Engineer: The surface this binder covers spans strands, loops and part of a helix on a plasmid stabilization protein from an unclassified Helicobacter.

The target sequence is: MKIRHTRQYKKELKELYRYIYLSSPQNAKNIIEEIDTKTKKLATAPYIGRIASYDNNIRELIHKGYMIPYSVEKETVVILGIYGANKWSVEV

The starting minibinder, 67 residues long, is: SLLARLQRKDRMFKRRDRRLKRNVRRAAKQSRAAFAAAVRRLSRHQNRFRVIQSHLEYTEEEERANQ

Computed backbone of the complex, before any changes:
């Protein structure tokens, strides 16, 4: 399947890169490459991400605490965004 | 219509966004733990809305391209 990136994903990825770069330029590069590698695997395995709890048309990958929402469209996987996925296990 | 769908989703987002912001302000007066939890809920809501918008923008572009 083909991989497409939305404007929102491109914007959020750039923001993530810039944020990480402040503390570690090398880690910023590594994270971007790892995300690119992981999302490219969706071309051959589009359904490996879990269905999002808020929308049945949206699936999610998680990478090093980052949430990567995507959808499976006609012959295309669309990467919708990327943001920090705070772990939701509530600690009292 | 497309415009009506976008307007409805925007109204739903804004109502919950306002409520969660009130919750953050209230939690800041209670404790650091309550504040952090309220901020996480607000952030989650805002992130999810951006994802839904991103998906709608793609589907709109596809519909237009197929005309």

How do they meet?

Analyst: All structures and binding effects here are computed, not measured in a laboratory. The binder's second helix lays Val51 against the target's hydrophobic Ile58, Pro69 and Leu80, with hydrogen bonds and salt bridges around them.

Engineer: What happens with Arg44His and Ser54Asn, both in that helix?

Analyst: Predicted affinity falls. Binder Arg44 has no stable contact, whereas His44 hydrogen-bonds to the backbone of target Ala85. Asn54 keeps serine's bonds to target Thr6 and the Leu80 backbone, but leans on Thr6 instead of Gln8. The effects of the two changes cannot be separated.

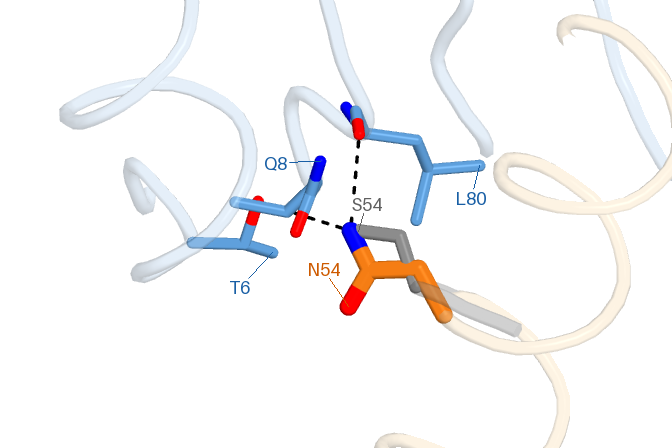
Ser54Asn is shown with the old side chain gray, the new one orange, and target Thr6, Gln8 and Leu80 blue. Only one of the repeated predictions is pictured each time, with dashes for its possible hydrogen bonds; the description keeps to bonds found in a majority of the models.

Engineer: And Arg44Trp alone?

Analyst: It underperforms the starting design in silico. The tryptophan rests against target Met67 and Tyr83, and binder Val39 reaches target Val90, but binder Arg48 loses its hydrogen bond to target Ser53. Accommodating the bulky ring may cost more than it returns.

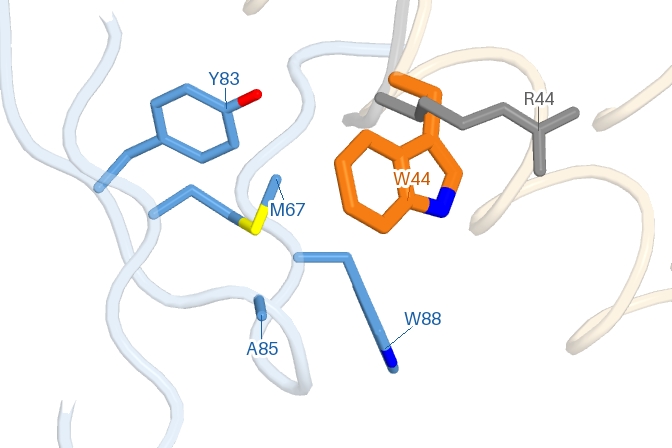
Arg44Trp appears with target Met67, Tyr83, Ala85 and Trp88.

Engineer: What about His55Tyr with Glu63Val, farther along the helix?

Analyst: Predicted affinity rises sharply, and both changes carry forward in the best design so far. Tyr55 keeps histidine's hydrogen bond to target Glu73 and its contact with Leu80, while adding packing against Asn57, Ile58 and Ser71. The binder's first helix also engages: Arg5 bonds to target Asp55 and Asn57, and Lys9 to the backbone of target Tyr54. Position 63 has no lasting contact either way, so the larger ring is the likelier cause, though it is not isolated.

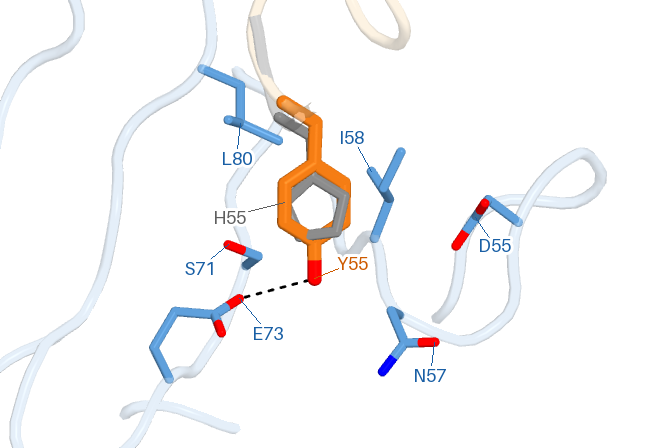
His55Tyr is shown among target Asp55, Asn57, Ile58, Ser71, Glu73 and Leu80.

Engineer: How does Arg5Gln, in the first helix, compare with that design?

Analyst: It underperforms by a wide margin in silico. The salt bridge to target Asp55 and hydrogen bond to Asn57 disappear, although binder Ile52 now touches that aspartate. Glutamine is neutral and shorter, so it probably lacks both the charge and the reach.

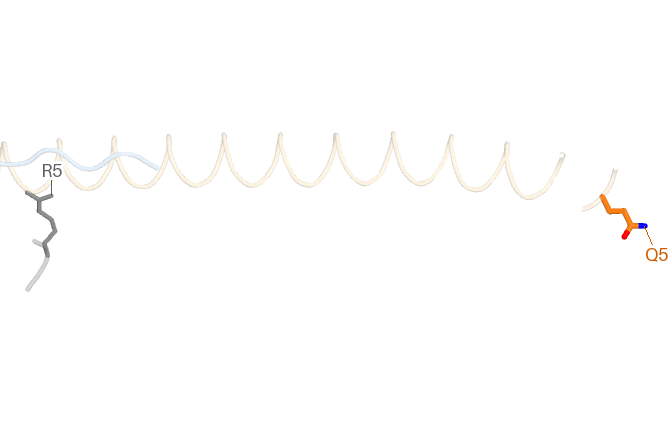
Arg5Gln is shown with the old binder laid onto the new pose.

Engineer: And Arg5Lys?

Analyst: Again, predicted affinity falls steeply. Lysine holds neither of arginine's partners, and binder Lys9 lets go of target Tyr54 and Asp55. Positive charge alone seems insufficient. Arginine's branched tip, with several hydrogen-bond donors, may be what engages both partners at once.

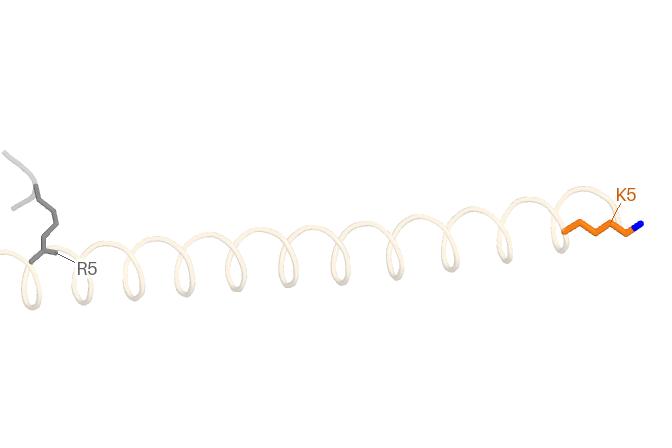
Arg5Lys appears with the old binder superimposed on the new pose.

Engineer: What does Ser54Asn do by itself in the best design so far?

Analyst: The variant underperforms heavily in silico. The hydrogen bonds to target Thr6 and Leu80 survive, but packing moves from Gln8 to Thr6. Binder Arg5 loses its partners, and Lys9 its backbone bond. Serine's small size may let the helix sit in a way that asparagine disturbs.

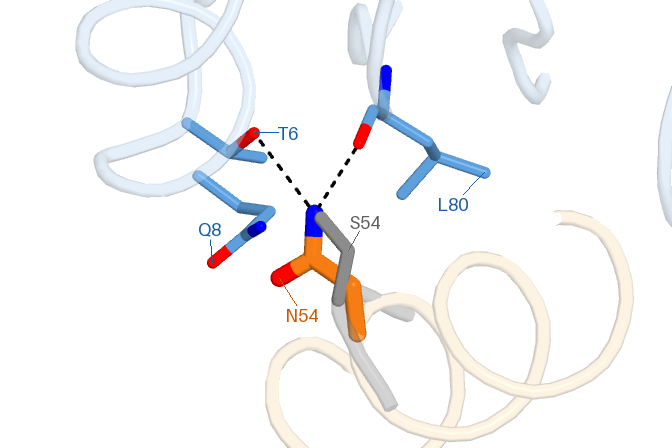
Ser54Asn is shown beside target Thr6, Gln8 and Leu80.

Engineer: Suppose Lys9Glu comes with Arg50Glu, one in each helix?

Analyst: There is a large fall in predicted affinity. Glu9 gives up lysine's bond to the target Tyr54 backbone and its salt bridge with Asp55. Glu50 puts a negative charge beside target Glu12, formerly arginine's salt-bridge partner, though its backbone bonds to Gln8. Repulsion from acidic target residues is plausible for either change.

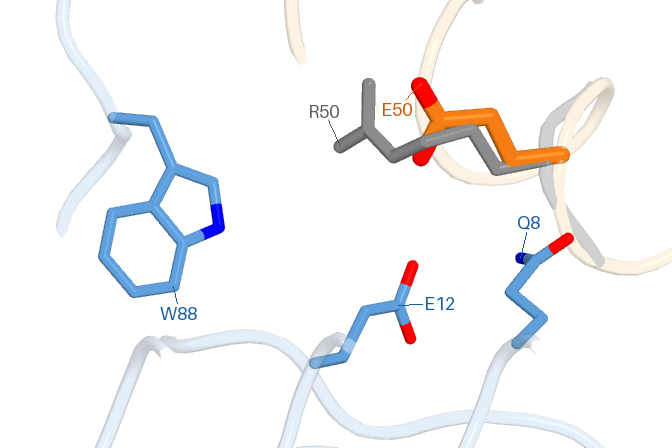
Arg50Glu appears with target Gln8, Glu12 and Trp88.

Engineer: What about Val51Met, in the second helix?

Analyst: Predicted affinity drops far below that of the best design so far. Valine nestles among target Tyr54, Ile58, Pro69 and Leu80. With methionine, the modelled placement is too uncertain to assign contacts. A longer side chain may overfill this hydrophobic spot, but that is only an inference.

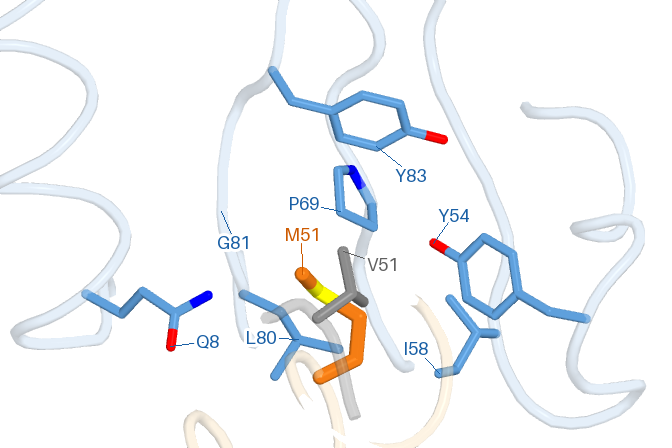
Val51Met is shown with target residues including Tyr54, Ile58, Pro69 and Leu80.

Engineer: And Arg48His with Tyr55Arg, in the same helix?

Analyst: That pair greatly underperforms in silico. His48 still touches target Tyr54 but loses the bond to Ser53. Arg55 forms a salt bridge with target Glu73 while giving up Ile58 and Ser71, and binder Arg5 disengages. The new charge pair apparently cannot offset the combined losses.

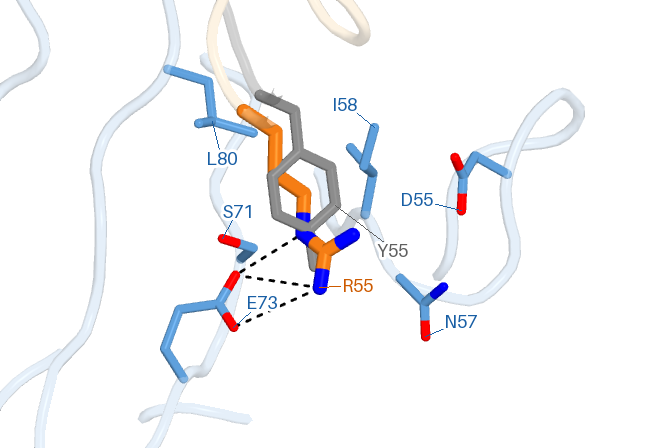
Tyr55Arg appears among target Asp55, Asn57, Ile58, Ser71, Glu73 and Leu80.

Engineer: How do Lys21Asn in the first helix and Glu62Asp in the second fare?

Analyst: Together they lower predicted affinity sharply. Asn21 loses lysine's contact with target Val92, and Asp62 loses glutamate's salt bridge to target Arg4. Both replacements are shorter, so either may fall short of its partner. Binder Arg5 also comes loose.

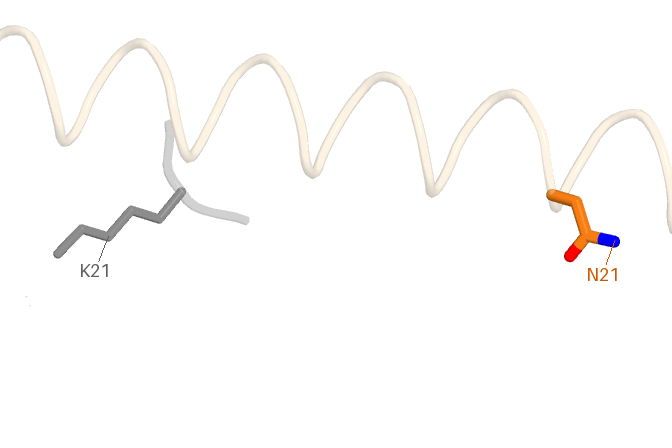
Lys21Asn is shown with the old binder overlaid on the new pose.

Engineer: What does Lys9His do?

Analyst: In silico, it underperforms severely. Histidine keeps neither the bond to the target Tyr54 backbone nor the bridge to Asp55, and binder Arg5 and Val39 lose their contacts too. Being shorter and mostly neutral, it is probably a poor partner for this acidic loop.

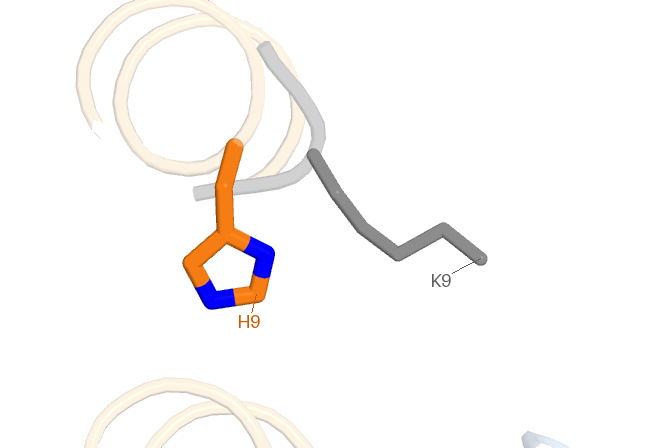
Lys9His appears with the old binder laid onto the new pose.

Engineer: And Arg48Ser?

Analyst: Predicted affinity falls, though less steeply. Serine still touches target Tyr54 but misses the bond to Ser53, presumably for lack of reach. Binder Arg5 detaches and Lys9 loses its backbone bond here too, so those losses alone do not explain why other variants fall further.

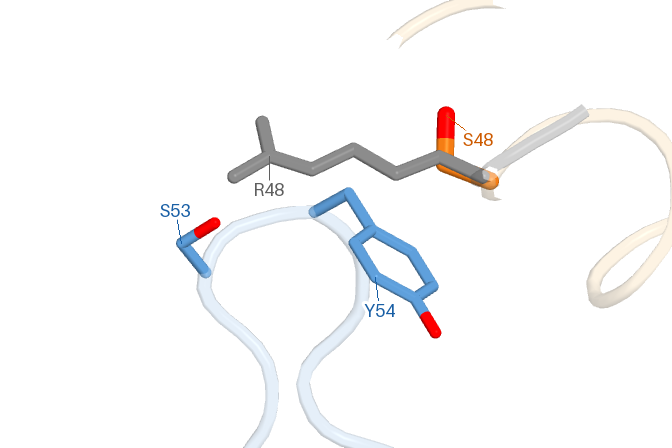
Arg48Ser is shown beside target Ser53 and Tyr54.

Engineer: What if Arg48Gln is combined with Tyr55His?

Analyst: The result is a steep fall in predicted affinity. Gln48 lacks the bond to target Ser53. His55 retains target Glu73 and Leu80 but no longer covers Asn57, Ile58 or Ser71, and binder Arg5 loses its hold. This fits a preference for tyrosine, although the change at 48 may contribute.

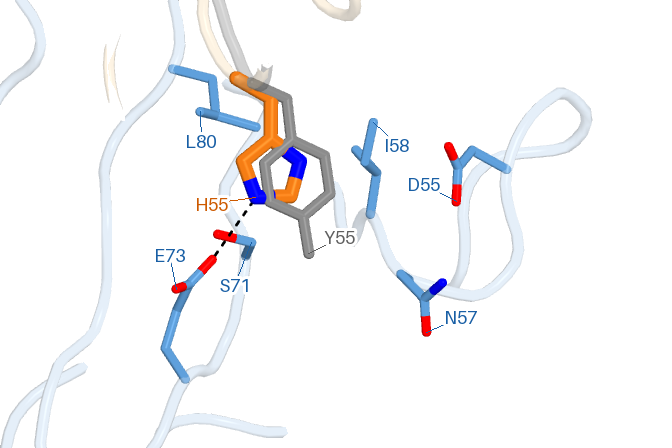
Tyr55His appears with target Asp55, Asn57, Ile58, Ser71, Glu73 and Leu80.

Engineer: And Lys9Arg with Tyr55His?

Analyst: This variant also underperforms greatly in silico. His55 gives up the same packing, while Arg9 finds no stable partner despite its positive charge. Binder Arg5 and Lys21 lose contact as well. Lysine's shape may matter, but the paired changes leave that open.

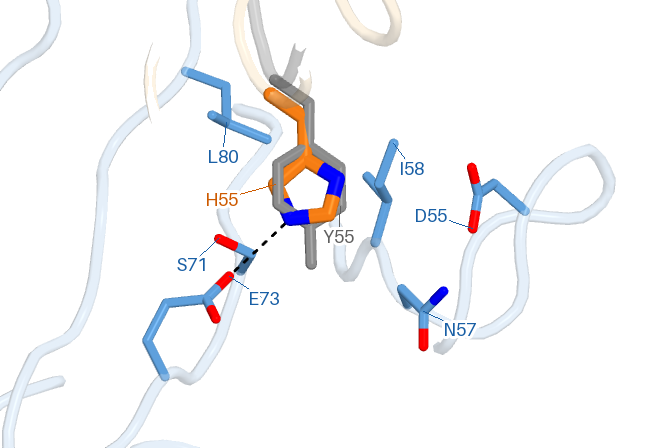
Tyr55His is shown against target residues including Asn57, Ile58, Ser71 and Glu73.

Engineer: What about Lys21Asn on its own?

Analyst: It is enough to make predicted affinity fall sharply. The contact with target Val92 goes and the binder shifts, losing its Arg5 interactions and the backbone bond from Lys9. Lysine's long hydrocarbon stem can lie against a valine, which may help position the first helix.

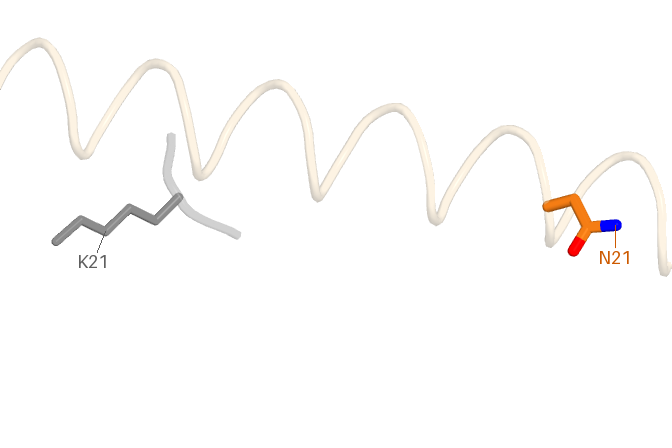
Lys21Asn appears with the old binder superimposed on the new pose.

Engineer: How about Leu2Phe with Tyr58Arg, near opposite ends of the binder sequence?

Analyst: They underperform the best design so far by a large margin in silico. Leu2 only grazes target Glu73, and Phe2 has no lasting contact. Tyr58 lies against target Arg4, Glu73 and Val78, whereas Arg58 touches Thr6 and Val78 and brings positive charge near Arg4. Binder Arg5 detaches again. Repulsion is a plausible cause, but Phe2 cannot be excluded.

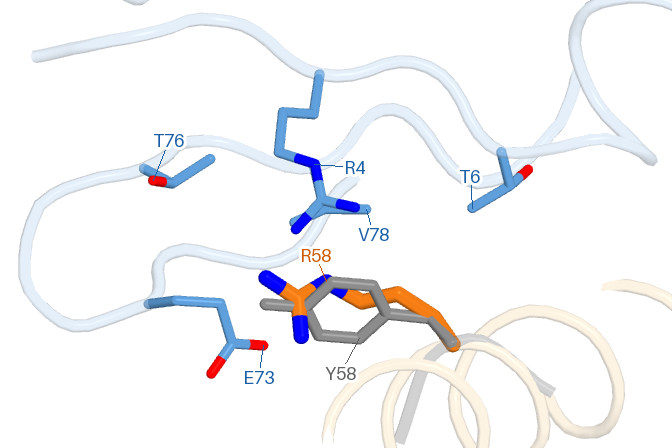
Tyr58Arg is shown with target Arg4, Thr6, Glu73, Thr76 and Val78.

Engineer: And Phe35Tyr, in the second helix?

Analyst: It outperforms the best design so far in silico and is kept. Neither ring makes a stable contact with the target. Elsewhere, binder Tyr58 loses its packing against target Arg4 and Glu73, and binder Glu61 loses a salt bridge to that arginine. The contacts do not explain the gain.

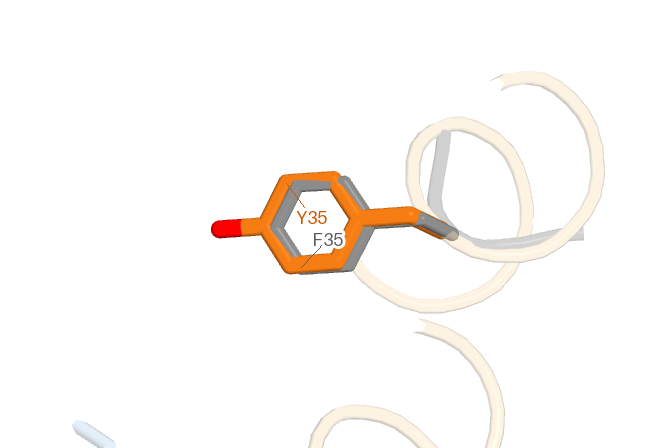
Phe35Tyr is shown with no target residue close enough to be drawn.

Engineer: Which design comes out best overall?

Analyst: The one carrying Phe35Tyr, His55Tyr and Glu63Val. It far outperforms the start in silico, and its interface is predicted with confidence.

Its sequence is: SLLARLQRKDRMFKRRDRRLKRNVRRAAKQSRAAYAAAVRRLSRHQNRFRVIQSYLEYTEEEVRANQ

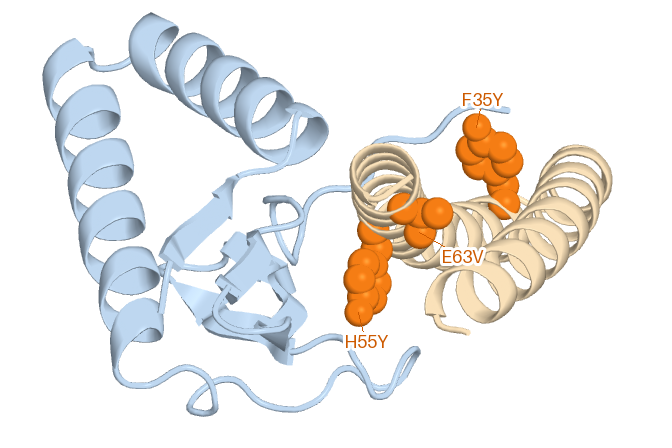
The whole final complex shows the target in pale blue, the binder in pale orange, and side chains that differ from the start as orange spheres.

Engineer: So what does this target want from a binder?

Analyst: The predictions favor a second helix with compact Val51 on the hydrophobic patch around target Leu80, small Ser54 bonding to target Thr6, and Tyr55 combining broad packing with a bond to target Glu73. Alongside them, binder Arg48 reaches target Ser53, Arg50 pairs with target Glu12, and Tyr58 covers target Val78. In the first helix, they favor Arg5 and Lys9 at target Asp55, and long Lys21 against target Val92. Binder Tyr35 helps for reasons that remain unclear.

They disfavor methionine at binder position 51, asparagine at 54, tryptophan at 44, and shorter side chains at 5, 9, 21 or 48. Paired changes also suggest avoiding like charges beside target Glu12 and Arg4. Even keeping a charge may not preserve predicted affinity if the side chain's reach and shape change.